# Designing an antibody Fv against a putative invertase inhibitor

The target is a putative invertase inhibitor from Tripterygium wilfordii.

Target sequence: MADVLEDCRGIYVVMRDDLSNALSDFKSTHDYKKLGGDLIYVPRAPTYCEDWYKEAAGTESPLAKEDKLFLQLALIAIAFTNMAKGT

Starting Fv, numbered sequentially along each chain: VH: QVQLQQSGAEVKKPGESLKISCKGSGYDFTDYAIGWVRQMPGKGLEWMGIILPKDSRTRYSPSFQGQVTISADKSISTAYMQWSSLKASDTAMYYCARISGLESGGRTYLFPGPFGIWGQGTMVTVSS VL: DIQMTQSPSTLSASVGDRVTITCRASQSILIWLAWYQQKPGKAPKLLIYQASTLESGVPSRFSGSESGTEFTLTISSLQPDDFATYYCQQDYRLPLTFGQGTKLEIK

Predicted complex (target, then binder):
């Protein structure tokens, strides 16, 4: 259990860095297509973290609320980039 | 060159046990998940399950939960699939496959798919 | 679990034709879909991952696209070497799931 949660922490650190880079690139380029492409990787972190925890413990993870929120925010951001690049 | 080498074909009788192997070479075995795929004669591909060799975490397809055991011995870079009691319906080709490993992040082994490297398959025949 | 439904089950076409194979996910998988080619007696071969990215060494006549939960594999000009069965697979979440396959027959 602790091992799965530690792996999830590591994944979120990587995703934080990826988000930071995507934001920096967007501030300089205003390229919504590229931003959408950078963000598409982000939903995998909460999705696989929950899947692996459920396999190991048989129950919802102690991070489930945070994972669901993070996933929803990532999907919303992706939807906005799709709408913006369509304009 | 990254390779997965599977053990040879097996001919068994119903009720016998079997353990087949999948040896990885040319890469760090603990960095990539290994999946197992069944293909019954003349049928499609079925995902059976996956293992992270680093700590042997596994996930099974619901269709195969309790039917097989997936394991790994990372000291010899080998994954295994095992049946305690074979049935005639277990007659199939069994593939192991390694994830391609998307090159982003330090936790590639947690993102199981897609499968870019495949073993040659182990044909298992179970007949009376 | 996420179900992947392919259509058609069998497709007959002539060399030079443009062909399209469709895969539909039962729920959102974003772009996390792969396409595999399998020839008789051989292991599957990864063609496309992330819906539209070609695996190294795959001919450019292969392409993939997505719209919502519908994914397509397109071969722009069918070659004799393209006779095979094609499978989609989602890799968005566990359990991983394959489509049932599409057999492409060349006339």
């Amino acid at each position: 259990m602790a091992d799965v949660l530690e792996d999830c922490r590591g994944i979120y650190v990587v995703m934080r860095d990826d988000l930071s880079n995507a934001l920096s690139d967007f501030k300089s380029t205003h390229d919504y297509k590229k931003l959408g492409g950078d963000l598409i990787y982000v939903p995998r972190a909460p999705t696989y973290c929950e899947d692996w925890y459920k396999e190991a413990a048989g129950t919802e993870s102690p991070l489930a609320k945070e994972d669901k929120l993070f996933l929803q925010l990532a999907l919303i951001a992706i939807a906005f980039t799709n709408m913006a690049k369509g304009t | 060159q990254v390779q997965l080498q599977q053990s040879g074909a097996e001919v068994k009788k119903p009720g016998e046990s079997l353990k087949i192997s999948c040896k990885g070479s040319g890469y760090d075995f603990t960095d990539y998940a290994i999946g197992w795929v069944r293909q019954m004669p003349g049928k499609g591909l079925e995902w059976m399950g996956i293992i992270l060799p680093k700590d042997s975490r596994t996930r099974y397809s619901p269709s195969f939960q309790g039917q097989v055991t997936i394991s790994a011995d990372k000291s010899i870079s080998t994954a295994y699939m095992q049946w305690s009691s074979l049935k005639a319906s277990d007659t199939a080709m069994y593939y192991c496959a390694r994830i391609s490993g998307l090159e982003s992040g330090g936790r590639t082994y947690l993102f199981p798919g897609p499968f870019g490297i495949w073993g040659q398959g182990t044909m298992v025949t179970v007949s009376s | 679990d996420i179900q992947m439904t392919q259509s058609p089950s069998t497709l007959s076409a002539s060399v030079g034709d443009r062909v399209t194979i469709t895969c539909r996910a039962s729920q959102s998988i974003l772009i996390w879909l792969a396409w595999y080619q399998q020839k008789p007696g051989k292991a599957p071969k990864l063609l496309i991952y992330q819906a539209s990215t070609l695996e190294s060494g795959v001919p450019s006549r292969f392409s993939g696209s997505e719209s919502g939960t519908e994914f397509t594999l397109t071969i722009s000009s069918l070659q004799p070497d393209d006779f095979a069965t094609y499978y989609c697979q989602q890799d968005y979440r566990l359990p991983l799931t394959f489509g049932q396959g599409t057999k492409l027959e060349i006339k």

All structures and binding effects described here are computed predictions, not measurements.

## The light-chain loops and their heavy-chain partners

The first design makes the substitution light-chain L30→P, replacing a CDR-L1 leucine that rests against target I40, P43 and L75. Predicted binding is much weaker than for the starting Fv, which remains the incumbent. Proline keeps no steady contact, probably because its short ring cannot reach this hydrophobic patch.

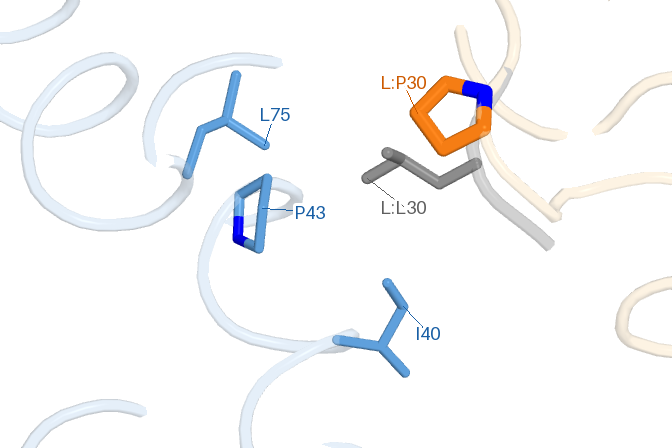
Light-chain L30→P beside target I40, P43 and L75, with the old side chain gray, the new one orange and target residues blue. Each close-up shows one of several predicted models, with close polar atoms joined by dashes; the text goes by what most predictions agree on, which may be fewer bonds.

In CDR-L3, light-chain Y92→W replaces a tyrosine that touches and hydrogen-bonds to target T47. Predicted binding is about the same, so the incumbent stays. Tryptophan spreads across target P43, R44, T47 and L71, but the lost hydrogen bond and lost CDR-H3 contacts may offset that coverage.

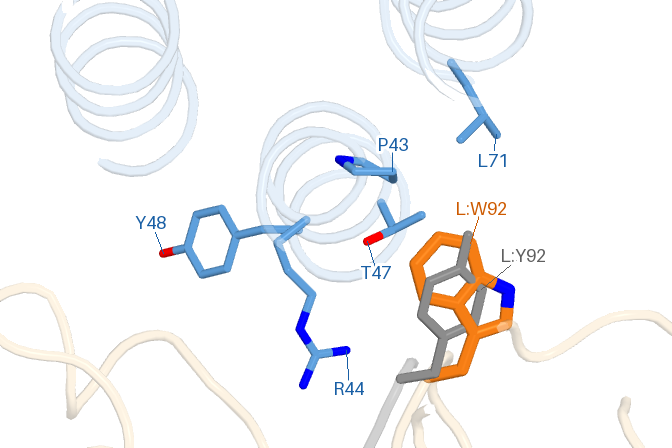
Light-chain Y92→W near target P43, R44, T47 and L71.

Next, light-chain Y92→F removes that tyrosine's hydroxyl, while heavy-chain R107→G removes a CDR-H3 arginine that touches target I11 and forms a salt bridge with target D7. The design outperforms the start in silico and becomes the incumbent. Phenylalanine lies against target P43 and R44, glycine makes no steady contact, and heavy-chain L110 gains packing on target W52. Neither substitution can be credited alone, but the arginine's salt bridge appears dispensable.

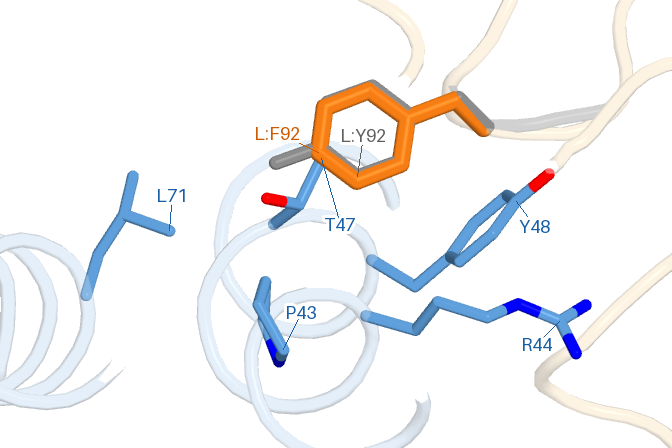
Light-chain Y92→F near target P43, R44 and T47.

Heavy-chain I50→V shortens a side chain touching target W52, and light-chain L30→I reshapes the one on target I40, P43 and L75. The pair underperforms badly in silico and is discarded. Valine still reaches W52, whereas isoleucine loses I40. As with proline, the patch may need leucine's reach, although the valine could share the blame.

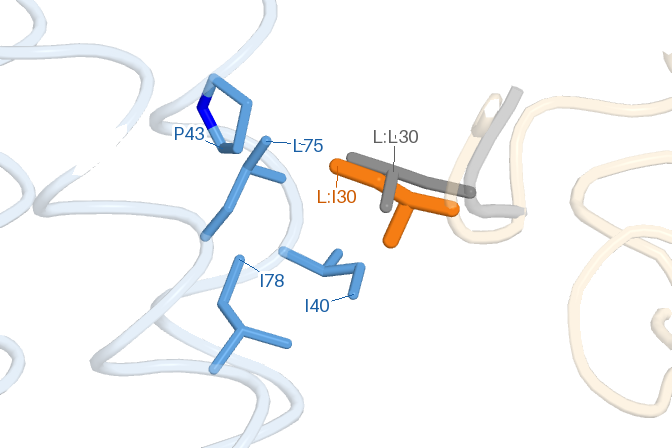
Light-chain L30→I beside target I40, P43 and L75.

Heavy-chain T58→D alters a residue that only grazes target W52 and E55, and light-chain F92→W enlarges the ring on target P43 and R44. Predicted binding is essentially unchanged, and neither is kept. Aspartate pairs with target K54 and tryptophan adds target T47 and L71, but heavy-chain L110 leaves target D7 and I11. The gains and losses plausibly cancel.

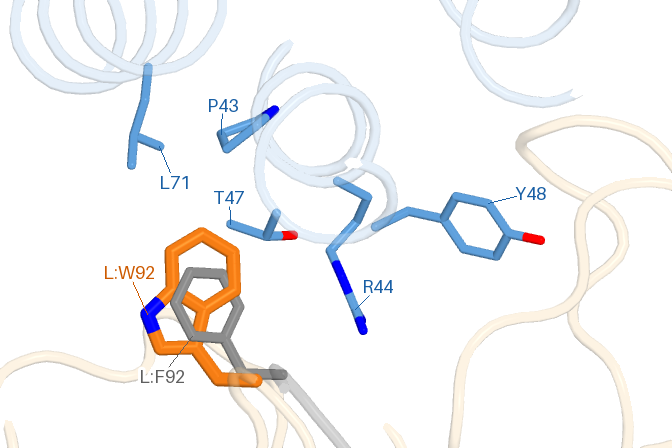
Light-chain F92→W near target P43, R44, T47 and L71.

Light-chain F92→L exchanges the same ring for a branched aliphatic group. Predicted binding is far weaker, and phenylalanine stays. The pose shifts, leaving leucine with only a backbone hydrogen bond to target Y48. Since tyrosine, phenylalanine and tryptophan are all tolerated, this position seems to need a broad aromatic face.

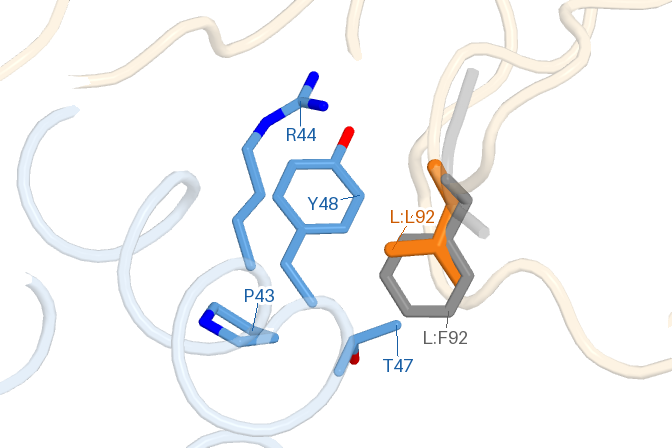
Light-chain F92→L near target P43, R44, T47 and Y48.

## CDR-H3 and the neighboring loops

Heavy-chain L110→F replaces a leucine that contacts target D7, I11 and W52, with a backbone hydrogen bond to W52. Predicted binding is stronger, and this design becomes the incumbent. Phenylalanine retains those interactions and also reaches target C8, Y48 and C49. Its larger ring probably fills the largely hydrophobic space between the target's helices more completely.

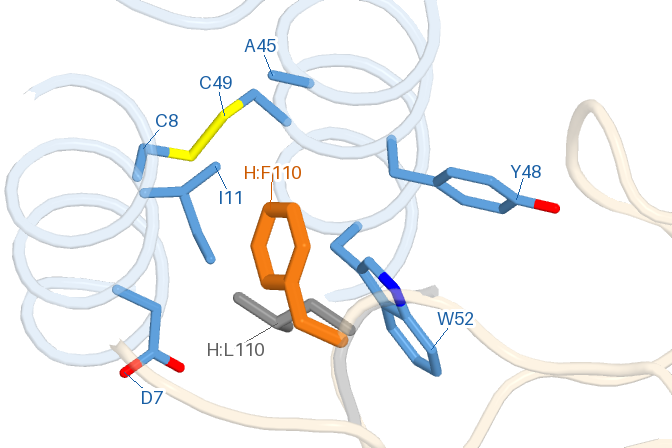
Heavy-chain L110→F among target D7, C8, I11, Y48, C49 and W52.

The next design combines heavy-chain D55→H, at a position with no steady contact, and heavy-chain P112→R, where proline lies against target Y48 and W52. It greatly underperforms the incumbent in silico and is dropped. Histidine makes no lasting contact either. Arginine touches target Y41 but sits near the positive target R44, so charge repulsion and lost proline packing are plausible causes.

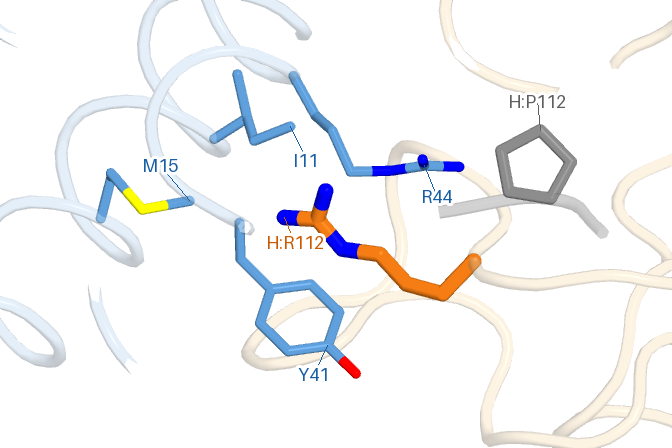
Heavy-chain P112→R near target Y41 and R44, with the old binder laid onto the new pose.

Heavy-chain L52→F enlarges a residue now lacking steady contact, while light-chain R93→A truncates one that touches target T47 and forms a salt bridge with target D51. Predicted binding is much weaker, so the incumbent holds. Phenylalanine reaches target W52, but heavy-chain I50 loses it, and alanine scarcely meets the target. The missing charge pair may matter, though its effect is not isolated.

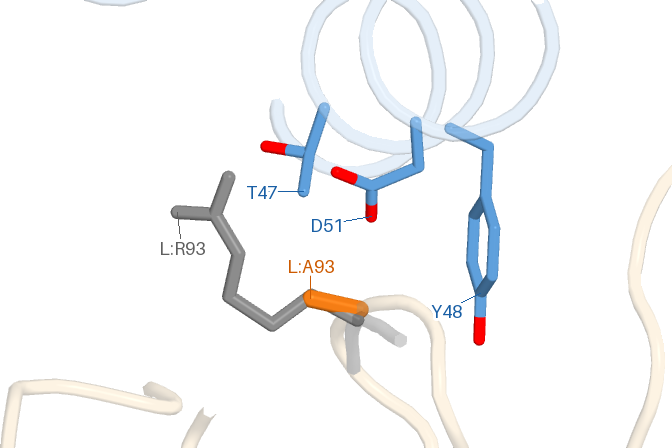
Light-chain R93→A near target T47, Y48 and D51.

Heavy-chain Y109→R replaces a hydrogen-bond partner of target D7, and heavy-chain F110→I replaces the ring lodged among target I11, Y48 and W52. In silico, the design underperforms by a wide margin and is set aside. Arginine finds no steady partner despite the nearby acid, and isoleucine keeps only I11. Both the hydrogen bond and the ring's packing may be missed.

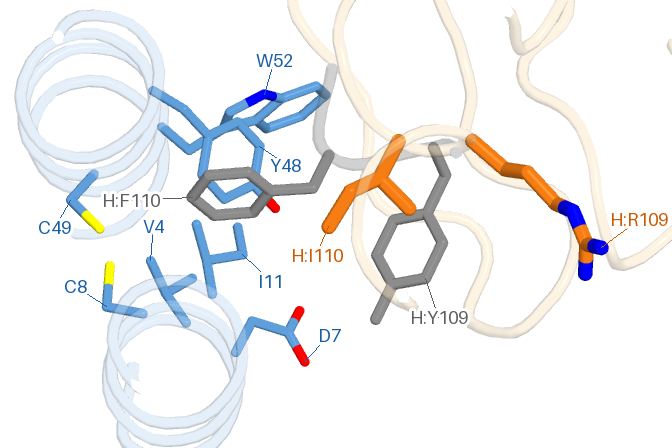
Heavy-chain Y109→R and F110→I near target D7, I11, Y48 and W52.

## CDR-H2 and the flanks of CDR-H3

Heavy-chain R57 touches target D3 and forms a salt bridge with target D7. Here R57→Y accompanies heavy-chain P112→G, which removes the proline on target Y48 and W52. Predicted binding is far weaker, and both are rejected. The complex cannot be modelled with confidence, so no new contacts explain the result. Lost charge pairing and a looser loop are only possibilities.

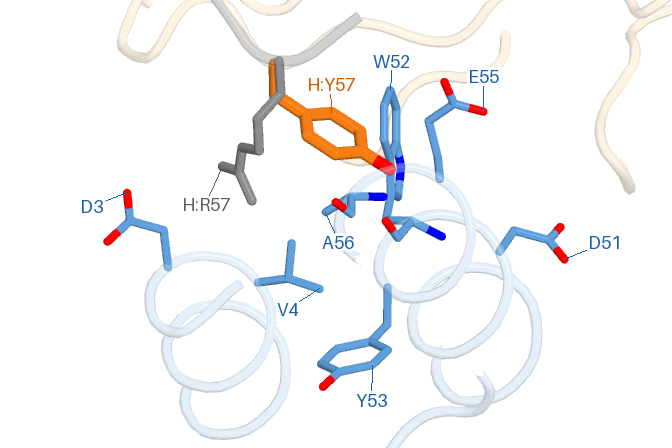
Heavy-chain R57→Y near target D3, W52 and E55, with the variant laid onto the earlier design's pose.

Heavy-chain R59→V shortens a side chain lying on target W52 and E55, while heavy-chain G106→I adds bulk where glycine just brushes target I11. This design also underperforms severely in silico, leaving the incumbent in place. The pose moves, and neither new residue holds a contact. Valine may be too short, or isoleucine may disturb a loop shape that glycine permits.

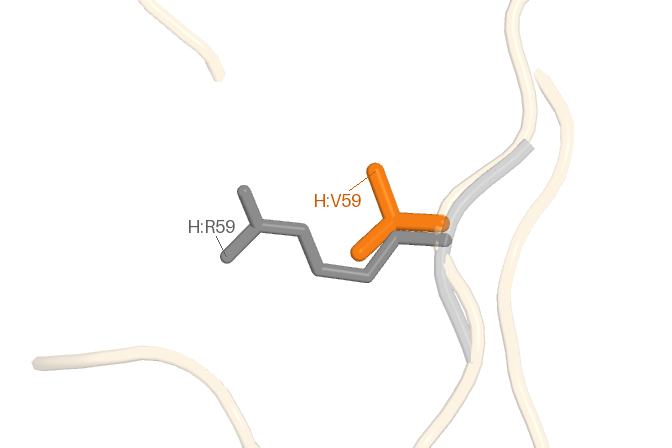
Heavy-chain R59→V, with the old binder laid onto the new pose and no target residue close enough to draw.

Heavy-chain G113→S adds a small side chain where glycine grazes target R44. Predicted binding is weaker, and glycine is retained. Serine has no steady contact, so the contacts explain little. The loop may favor a backbone conformation most accessible to glycine.

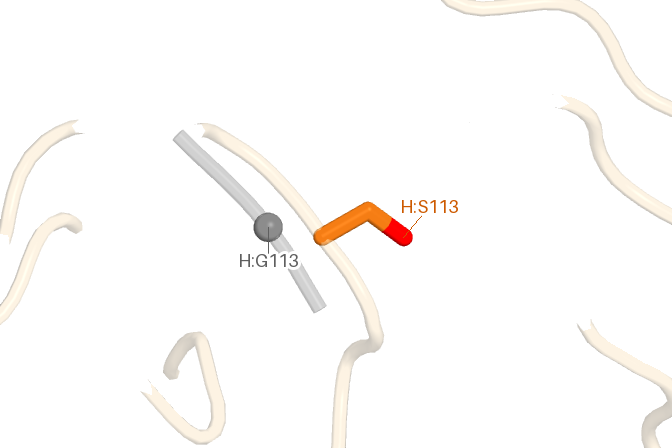
Heavy-chain G113→S, with no target residue close enough to draw.

Heavy-chain R57→K changes the basic residue facing target D3 and D7, and heavy-chain T58→I changes a neighbor with no steady contact. The design matches the incumbent in silico without displacing it. Lysine preserves both the D3 contact and the D7 salt bridge, while isoleucine stays unengaged. Either long, positive side chain appears to suit this acidic spot.

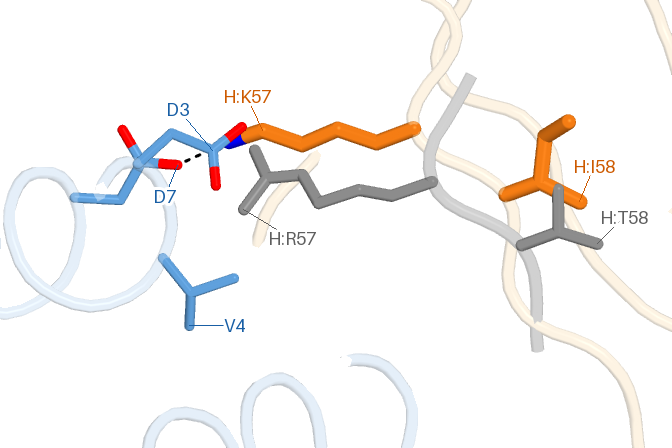
Heavy-chain R57→K and T58→I near target D3, V4 and D7.

Heavy-chain R59→H replaces the arginine on target W52 and E55, together with heavy-chain G113→N beside target R44. Predicted binding is weaker, and neither is carried forward. Histidine keeps both contacts and asparagine hydrogen-bonds to R44, yet heavy-chain Y109 loses target D7. As with serine, a side chain at 113 may unsettle the loop, although histidine could also contribute.

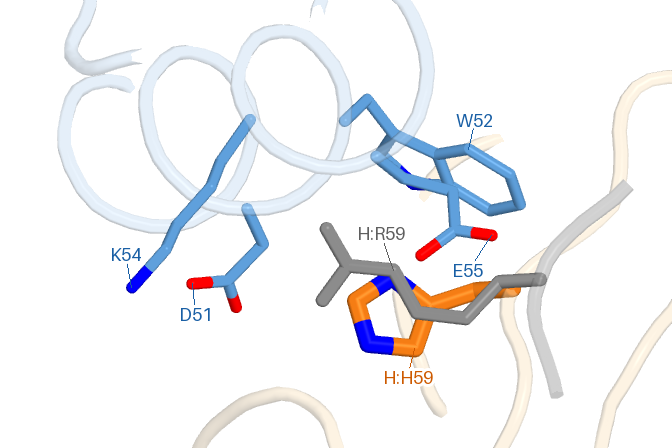
Heavy-chain R59→H near target D51, W52 and E55.

## The aromatic center of CDR-H3

Heavy-chain F111→K replaces a ring nestled against target I11, R44, A45 and Y48. The design underperforms heavily in silico, so phenylalanine stays. Lysine only skims target Y41 and R44. It probably fails to cover the nonpolar surface, and its positive charge is a poor match for R44.

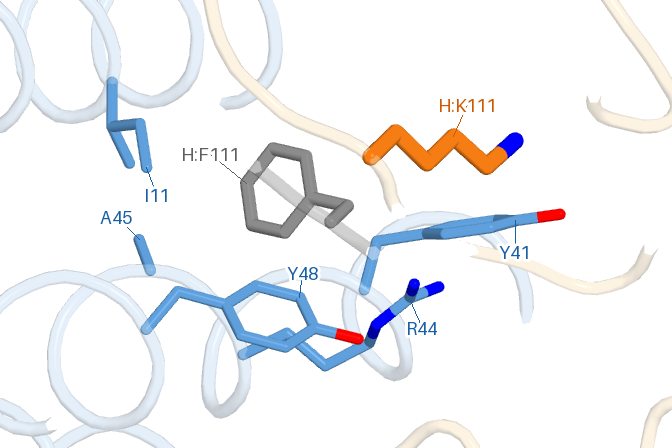
Heavy-chain F111→K among target I11, Y41, R44, A45 and Y48.

Heavy-chain F110→G and F111→G together remove both rings from the surface spanning target I11, Y48 and W52. Predicted binding is weaker, and the incumbent stands. The pose shifts, with G110 making a backbone hydrogen bond to target R44 and G111 hardly touching it. New contacts from heavy-chain R57 and Y109 may partly compensate, which could explain why the loss is milder than with lysine at 111.

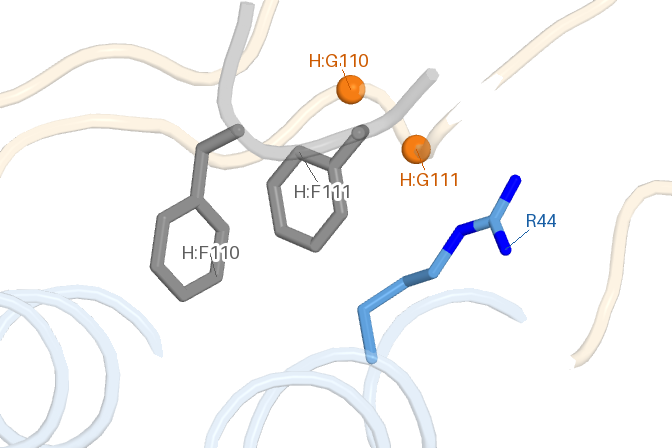
Heavy-chain F110→G and F111→G near target R44, with the old binder laid onto the new pose.

## What this target wants from a binder

The best design carries heavy-chain R107→G and L110→F with light-chain Y92→F. It outperforms the start in silico, and its interface is predicted with moderate confidence.

Final sequence: VH: QVQLQQSGAEVKKPGESLKISCKGSGYDFTDYAIGWVRQMPGKGLEWMGIILPKDSRTRYSPSFQGQVTISADKSISTAYMQWSSLKASDTAMYYCARISGLESGGGTYFFPGPFGIWGQGTMVTVSS VL: DIQMTQSPSTLSASVGDRVTITCRASQSILIWLAWYQQKPGKAPKLLIYQASTLESGVPSRFSGSESGTEFTLTISSLQPDDFATYYCQQDFRLPLTFGQGTKLEIK

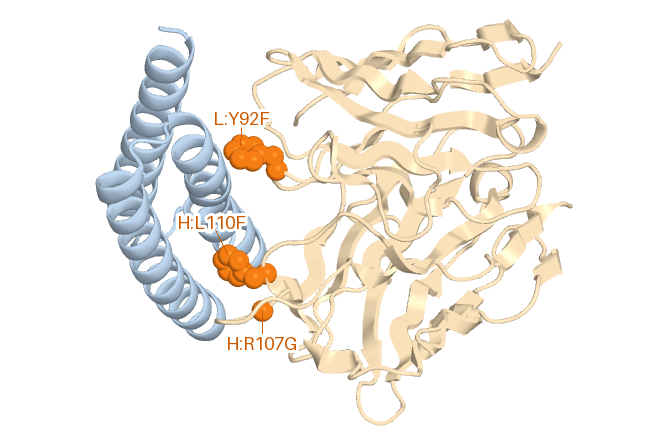
The final complex, with the target pale blue, the binder pale orange and side chains that differ from the start as orange spheres.

The predictions favor an aromatic core, with heavy-chain F110 and F111 covering the helical surface around target I11, Y48 and W52. On the light chain, they favor an aromatic ring at 92 beside target P43 and R44, and leucine at 30 against target I40, P43 and L75. Glycine is preferred at heavy-chain 113.

Paired substitutions give less certain support for keeping heavy-chain P112 on target Y48 and W52, and heavy-chain Y109 as a hydrogen-bond donor to target D7. They also suggest long, basic side chains facing the target's acids: arginine or lysine at heavy-chain 57 for D7, arginine at heavy-chain 59 beside E55, and arginine at light-chain 93 for D51.

The predictions disfavor shrinking the core rings, replacing light-chain L30 with proline, and bringing positive charge from CDR-H3 toward target R44. An added contact is no guarantee of stronger predicted binding, especially when the core loses its packing in exchange.